# Mutational analysis of a nanobody designed against an ATP-binding protein

The starting design was a 114-residue nanobody (VHH) directed at an ATP-binding protein, or possibly one domain of it. All structures and binding effects described here were computed, not measured. Residues are numbered sequentially along each chain, without an antibody numbering scheme.

Target: MDIELGIQNVARAVTFSTEESAEAVNATISAAVAENKPIVLNDDKGRRIIVPAGALGYAIVGSETKHAVGFGAL

Starting design: QVQLVESGGGLVQAEGSLRLSCLVSGDLFDDAALGWYRQAPGKQREFVARINALDVPAYADSVRGRFTISKDNSKKTLYLQMGSLQPEDTAVYYCRLLLDRSYWGQGTQVTVSS

Predicted complex (target, then binder):
Amino acid sequence: MDIELGIQNVARAVTFSTEESAEAVNATISAAVAENKPIVLNDDKGRRIIVPAGALGYAIVGSETKHAVGFGAL
Amino acid sequence: QVQLVESGGGLVQAEGSLRLSCLVSGDLFDDAALGWYRQAPGKQREFVARINALDVPAYADSVRGRFTISKDNSKKTLYLQMGSLQPEDTAVYYCRLLLDRSYWGQGTQVTVSS
């Protein structure tokens, strides 16, 4: 599943893939923002992604990553 | 290698309480995301709660206010305190350790009778 975090005053978003469920990611971001605590997520490469709640501009919680892109009609 | 062993499940009356434990063997307890998931008969496995050392505990909407996730780093144990249990909470509960990949326990049955 793909995640995009927009950071205030930073042009490039933070993007990564995770095995966490969409519900777990949504709950983690919501709880961190509500408590003004760091957002802490794990990617599929063993990295910990840490974003201060005050720095978050937006979050896009994607669907499961898919490899089959339909270019065959070209 | 990481192993996770759940315990504390059982049969309980509605409005009752249970505490689940998950003992984690291996080196990754302090660094990983830790959480609880559950699977009721005929349903998909669903998120319940998540915690790590740097984060506020997070809960599914269906359990917020009734369940409390916690951990004890010295005992390498993850807990789920379940209160105000309802028949809808009946499921097999799994603990999860996530770092670069997921590690799952075998699950513990929780049955809430009306």

The nanobody sat across a target helix and the neighbouring strands and loops. Framework F47 rested on the helix at target E23, A24 and A27. In CDR2, R50 formed a salt bridge with target E20 and hydrogen bonds to target T28 and the V40 backbone, while N52 and L54 lay against that valine. D31 in CDR1 paired with target R48, and CDR3 met target E19, E20 and N42. Each design was made from, and compared with, the best one so far, called the parent.

## 1. N52D/D100G

Binder N52 lay against target V40, and D100 in CDR3 only grazed the target's D43–G46 turn. The modelled interface improved, and this design became the parent. D52 kept the V40 contact, while binder A53 reached target R48, L99 reached target G46, and R96 paired with target E20. Removing a carboxylate near target D43 and D44 may have eased repulsion, although neither mutation was tested alone.

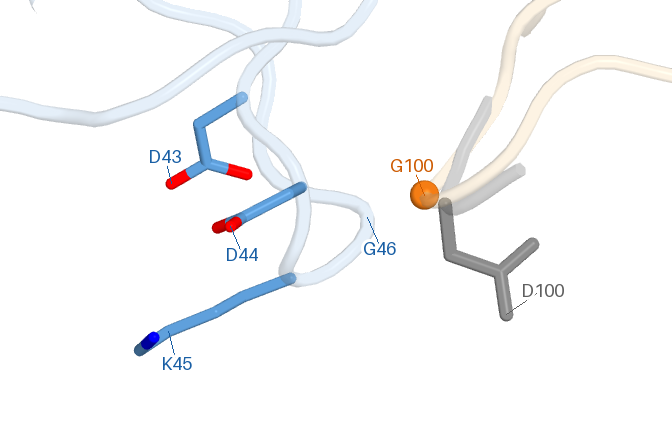
D100G beside target D43–G46, with the old side chain gray, the new one orange and target residues blue. These views use one predicted model apiece and draw its polar contacts as dashes; the description keeps to bonds found in a majority of the models.

## 2. D52W/R96Y

D52 touched target V40, and R96 formed a salt bridge with target E20. This pair ranked far lower. W52 reached target V40 and R48, and Y96 hydrogen-bonded to E20, but binder R50, A53 and L54 each lost a packing contact. The bulky indole may have displaced CDR2.

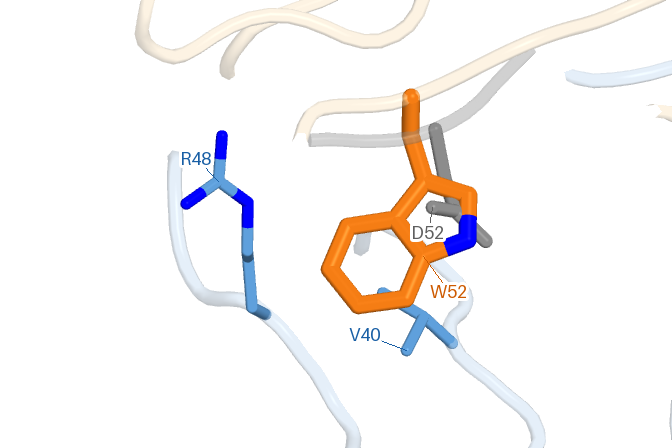
D52W with target V40 and R48.

## 3. A33Q/G100Y

A33 in CDR1 sat at the fringe of target E20 and N42, and G100 skirted the D43–G46 turn. The result was a large predicted loss. Q33 hydrogen-bonded to target E20 while binder R50 stopped packing against it, suggesting crowding around that glutamate. Y100 added no substantial contact.

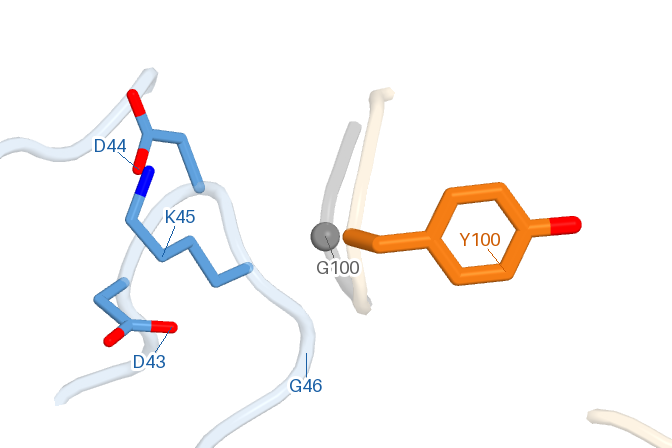
G100Y with target D43–G46.

## 4. R101L/S102G

In CDR3, R101 brushed target E19, and S102 hydrogen-bonded to it. The modelled interface deteriorated sharply. L101 lay against E19, but G102 made no stable contact, and binder Y37, A53 and L98 each lost an interaction. Removing both a positive charge and a hydroxyl probably suited this acidic loop poorly.

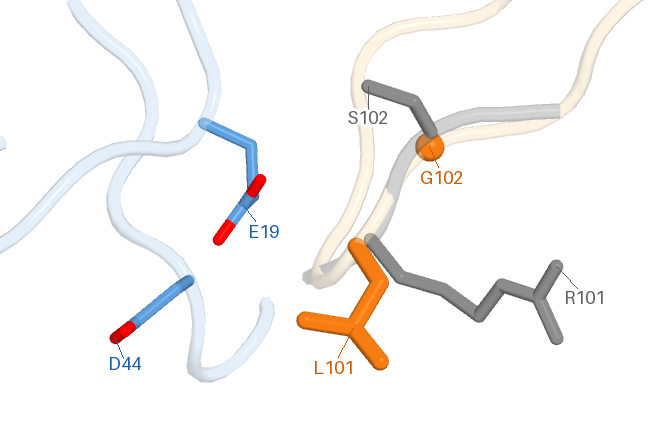
R101L/S102G with target E19 and D44.

## 5. D31N/G100A

D31 formed a salt bridge with target R48, while G100 had only glancing contacts. The design ranked worse. Neutral N31 scarcely reached R48, and although A100 met target K45, the contacts of binder R96 with target E20 and binder L99 with target G46 disappeared. The lost charge pairs were a plausible cause.

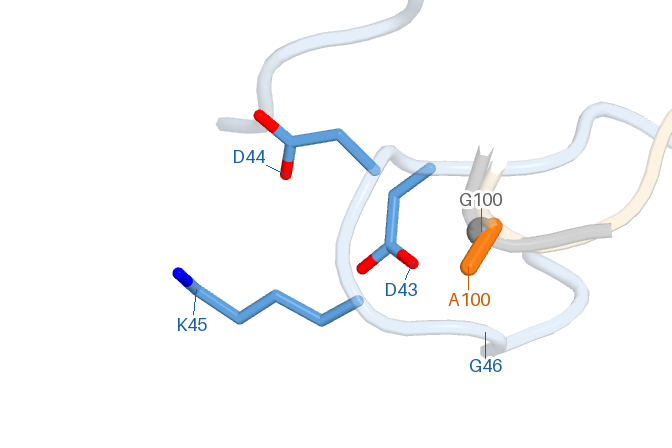
G100A with target D43–G46.

## 6. D31V/R50H

D31 paired with target R48, and R50 linked target E20, T28 and the V40 backbone. These mutations were predicted to weaken binding greatly. No reliable binding arrangement emerged. Valine cannot form a salt bridge, and the shorter, mostly neutral histidine was unlikely to span the partners of arginine.

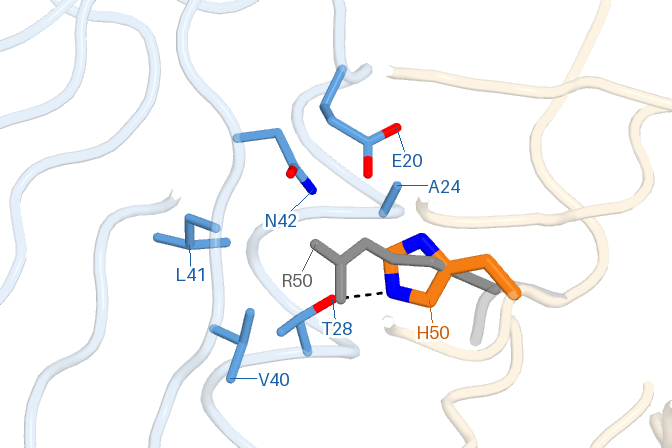
R50H with target E20, A24, T28 and V40–N42.

## 7. V56Q/L98V

V56 in CDR2 rested on target K37, and L98 in CDR3 on target E20 and N42. The design ranked higher and was carried forward. Q56 hydrogen-bonded to the backbone of target P38, while V98 retained the E20 contact. The new bond may have contributed, since an amide suits an exposed backbone carbonyl. The gain came despite the loss of binder R96's salt bridge, S102's backbone hydrogen bond and A53's packing.

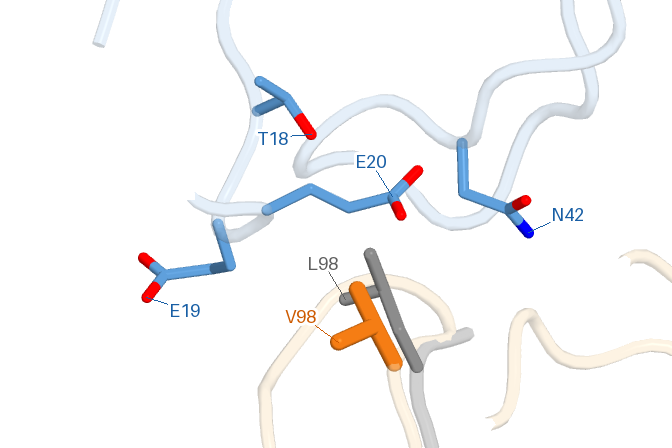
L98V with target T18, E19, E20 and N42.

## 8. G100D/S102D

G100 bordered the target's D43–G46 turn, and S102 now only skimmed target E19. The new design ranked much worse. D100 touched target K45, but D102 placed a negative charge close to E19. Repulsion between CDR3 and this acidic surface was the likely explanation.

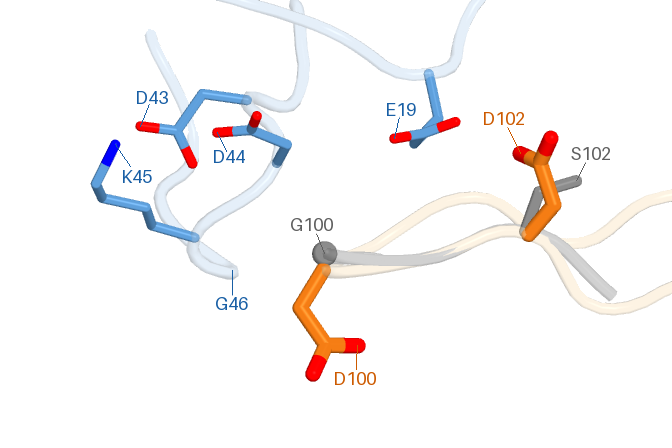
G100D/S102D with target E19 and D43–G46.

## 9. L54R/P57N

In CDR2, L54 lay against target V40, and P57 grazed target A31. The modelled interface deteriorated. R54 and N57 kept the same partners, so the contacts did not explain the result. Arginine may have matched valine less well, or the loop may have missed the rigidity of proline.

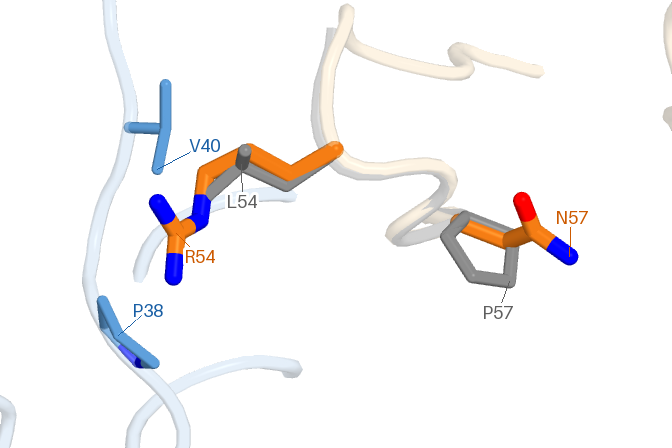
L54R/P57N with target P38 and V40.

## 10. L28A/R96S

Binder L28 in CDR1 had no stable contact, while R96 hydrogen-bonded to the backbone of target E19. The pair gave a predicted gain and became the parent. Neither new residue engaged the target, but binder D31 gained a backbone hydrogen bond to target N42, and binder R50 shifted its packing from target E20 to A24 while keeping its salt bridge. The benefit was probably indirect, perhaps from room freed at the interface.

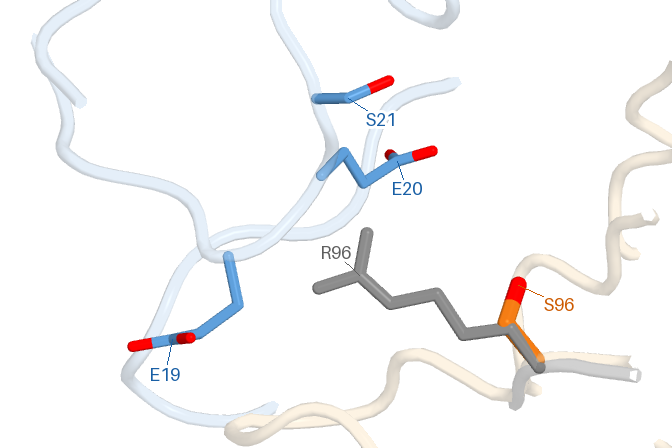
R96S with target E19, E20 and S21.

## 11. R50L/L99S

R50 bonded to target E20, T28 and V40, and L99 lay against target G46. The design ranked far lower. The complex could not be modelled with confidence. Leucine offers neither charge nor side-chain hydrogen bonds, which probably mattered, though shrinking L99 may also have contributed.

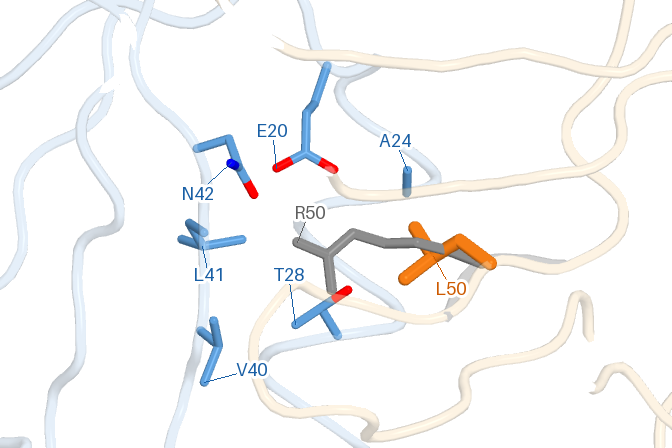
R50L laid onto the parent's pose, with target E20, A24, T28 and V40–N42.

## 12. A53V/R101K

A53 touched target R48, and R101 lay at the edge of target E19. The ranking was essentially unchanged, and the parent was retained. V53 and K101 reproduced those contacts, although binder R50 no longer packed against target A24. Both mutations preserved the side chain's character, which may explain the tolerance.

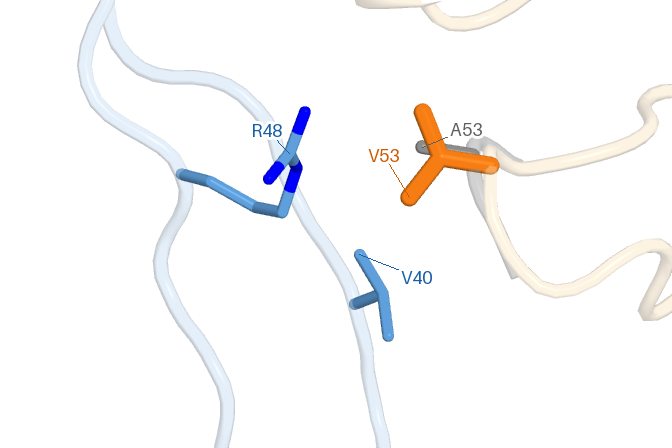
A53V with target V40 and R48.

## 13. D31N/R50G

D31 bonded to target N42 and R48, while R50 engaged target E20, A24, T28 and V40. A large predicted loss followed. N31 kept only the backbone bond to N42, and G50 had no stable contact. Binder A33 moved against target E20, but a methyl group was presumably little compensation for two salt bridges.

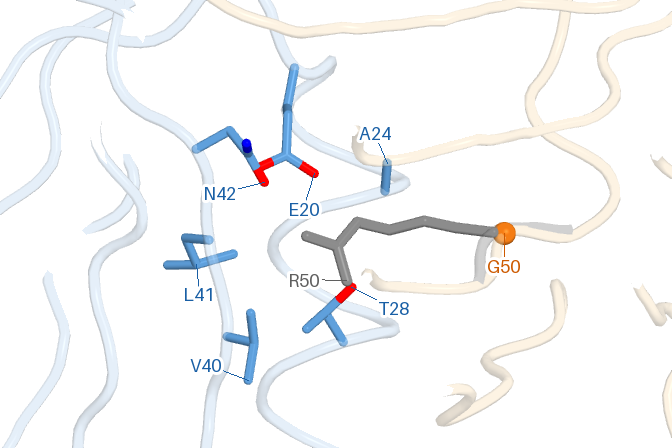
R50G with target E20, A24, T28 and V40–N42.

## 14. R50Y/G100S

R50 connected the target's helix, strand and E20 loop, whereas G100 made only marginal contact. The modelled interface deteriorated severely. No dependable pose was found. Tyrosine is large and can donate a hydrogen bond, but it lacks the charge and flexibility that this site appeared to need.

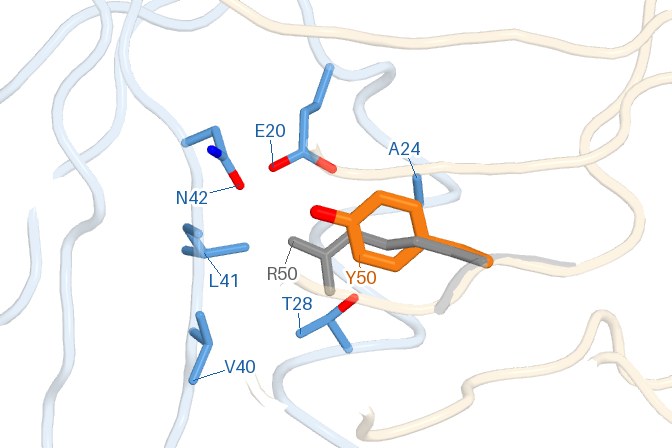
R50Y laid onto the parent's pose, with target E20, A24, T28 and V40–N42.

## 15. D31T/D52G

D31 bonded to target N42 and R48, and D52 rested on target V40. The mutations were predicted to weaken binding. T31 kept the backbone bond to N42 without the salt bridge, and G52 lost contact with V40. Either loss could have outweighed the new contact between binder A33 and target E20.

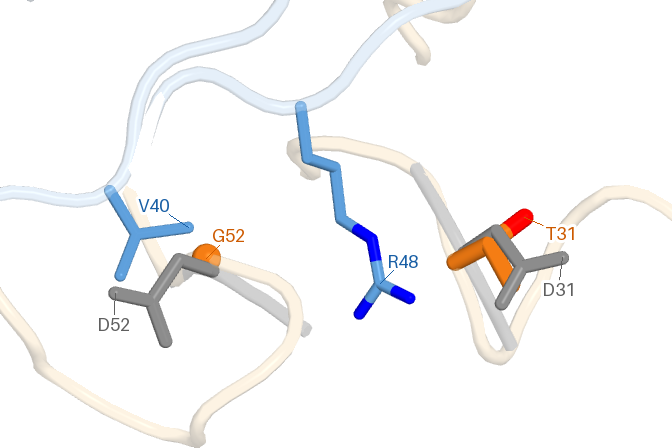
D31T/D52G with target V40 and R48.

## 16. D31T/Q56W

D31 held target N42 and R48, while Q56 hydrogen-bonded to the target P38 backbone. This combination ranked lower. T31 scarcely touched either partner, W56 lay against target E35 and K37, and binder L54 reached target P38. The added packing apparently did not make up for the missing polar bonds.

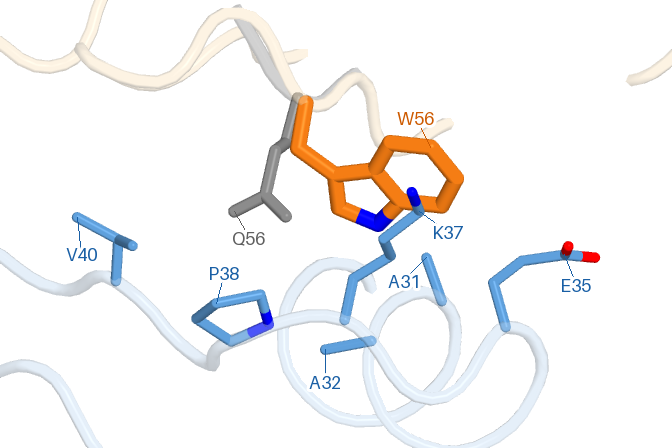
Q56W with target A31, A32, E35, K37, P38 and V40.

## 17. D52L/V98N

D52 touched target V40, and V98 lay against target E19 and E20. The outcome was a predicted loss. L52 stayed on V40, N98 made a backbone hydrogen bond to target N42, and binder S102 bonded to target E19. However, binder D31 exchanged its N42 bond and R48 salt bridge for a backbone bond to R48, which may have cost more than was gained.

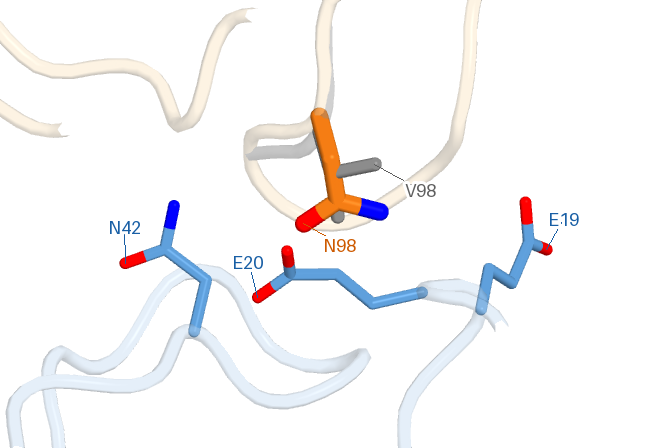
V98N with target E19, E20 and N42.

## 18. A33E/Q56M

A33 bordered target E20 and N42, and Q56 bonded to the target P38 backbone. The design ranked far worse. E33 pressed a negative charge against E20, probably causing repulsion and crowding. M56 touched target A31, E35 and K37 without the hydrogen bond, and binder D31 lost its bond to target N42.

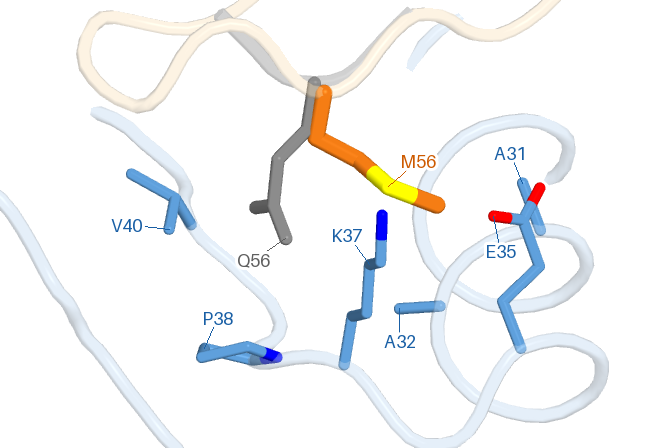
Q56M with target A31, A32, E35, K37, P38 and V40.

## 19. A58Y/S102H

A58 in CDR2 rested on target A27, and S102 brushed target E19. The modelled interface deteriorated. Y58 spread over target A27, T28, A31 and K37, and H102 hydrogen-bonded to the E19 backbone, but binder R50 lost contact with target A24. The contacts gave no clear explanation, though tyrosine may have been too bulky against the helix.

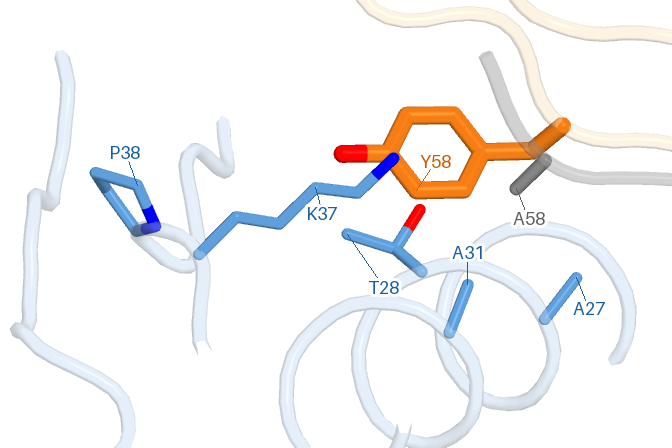
A58Y with target A27, T28, A31, K37 and P38.

## Final design and target preferences

Design 10 was the best overall. It carried L28A/N52D/V56Q/R96S/L98V/D100G, ranked far higher than the starting design and had a confidently predicted interface.

Final design: QVQLVESGGGLVQAEGSLRLSCLVSGDAFDDAALGWYRQAPGKQREFVARIDALDQPAYADSVRGRFTISKDNSKKTLYLQMGSLQPEDTAVYYCSLVLGRSYWGQGTQVTVSS

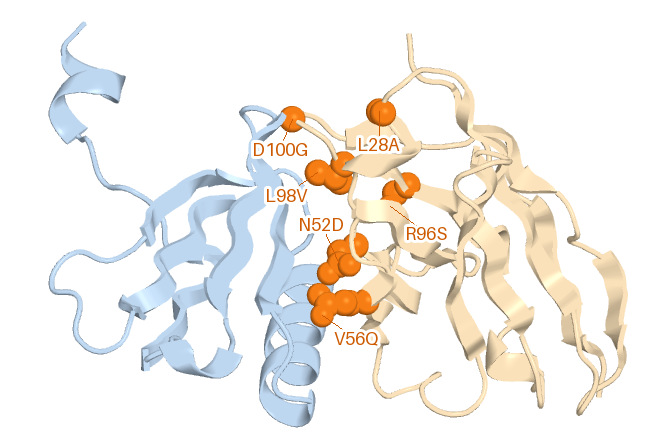
The final complex, with the target pale blue, the binder pale orange and side chains that differ from the start as orange spheres.

Because mutations came in pairs, preferences at single positions remained inferences. The predictions most consistently favored arginine at binder position 50, pairing with target E20 and hydrogen-bonding to target T28 and the V40 backbone. Every design replacing it ranked far lower. They also favored aspartate at binder position 31, opposite target R48, and every design with a neutral residue there ranked lower.

Around these charge pairs, the preferred binder had F47 and a small A58 on the target helix, Y37 bonded to target S21, D52 and L54 over target V40, and the Q56 amide at the target P38 backbone. In CDR3 it had compact S96, V98 and G100, with L99 against target G46.

The predictions disfavored added negative charge near target E19, E20 and the D43–D44 pair, larger side chains at binder positions 33, 52 and 58, and trading the hydrogen bond at position 56 for hydrophobic bulk. Extra contacts were generally not rewarded when they came at the expense of the central charge pairs or the packing around them.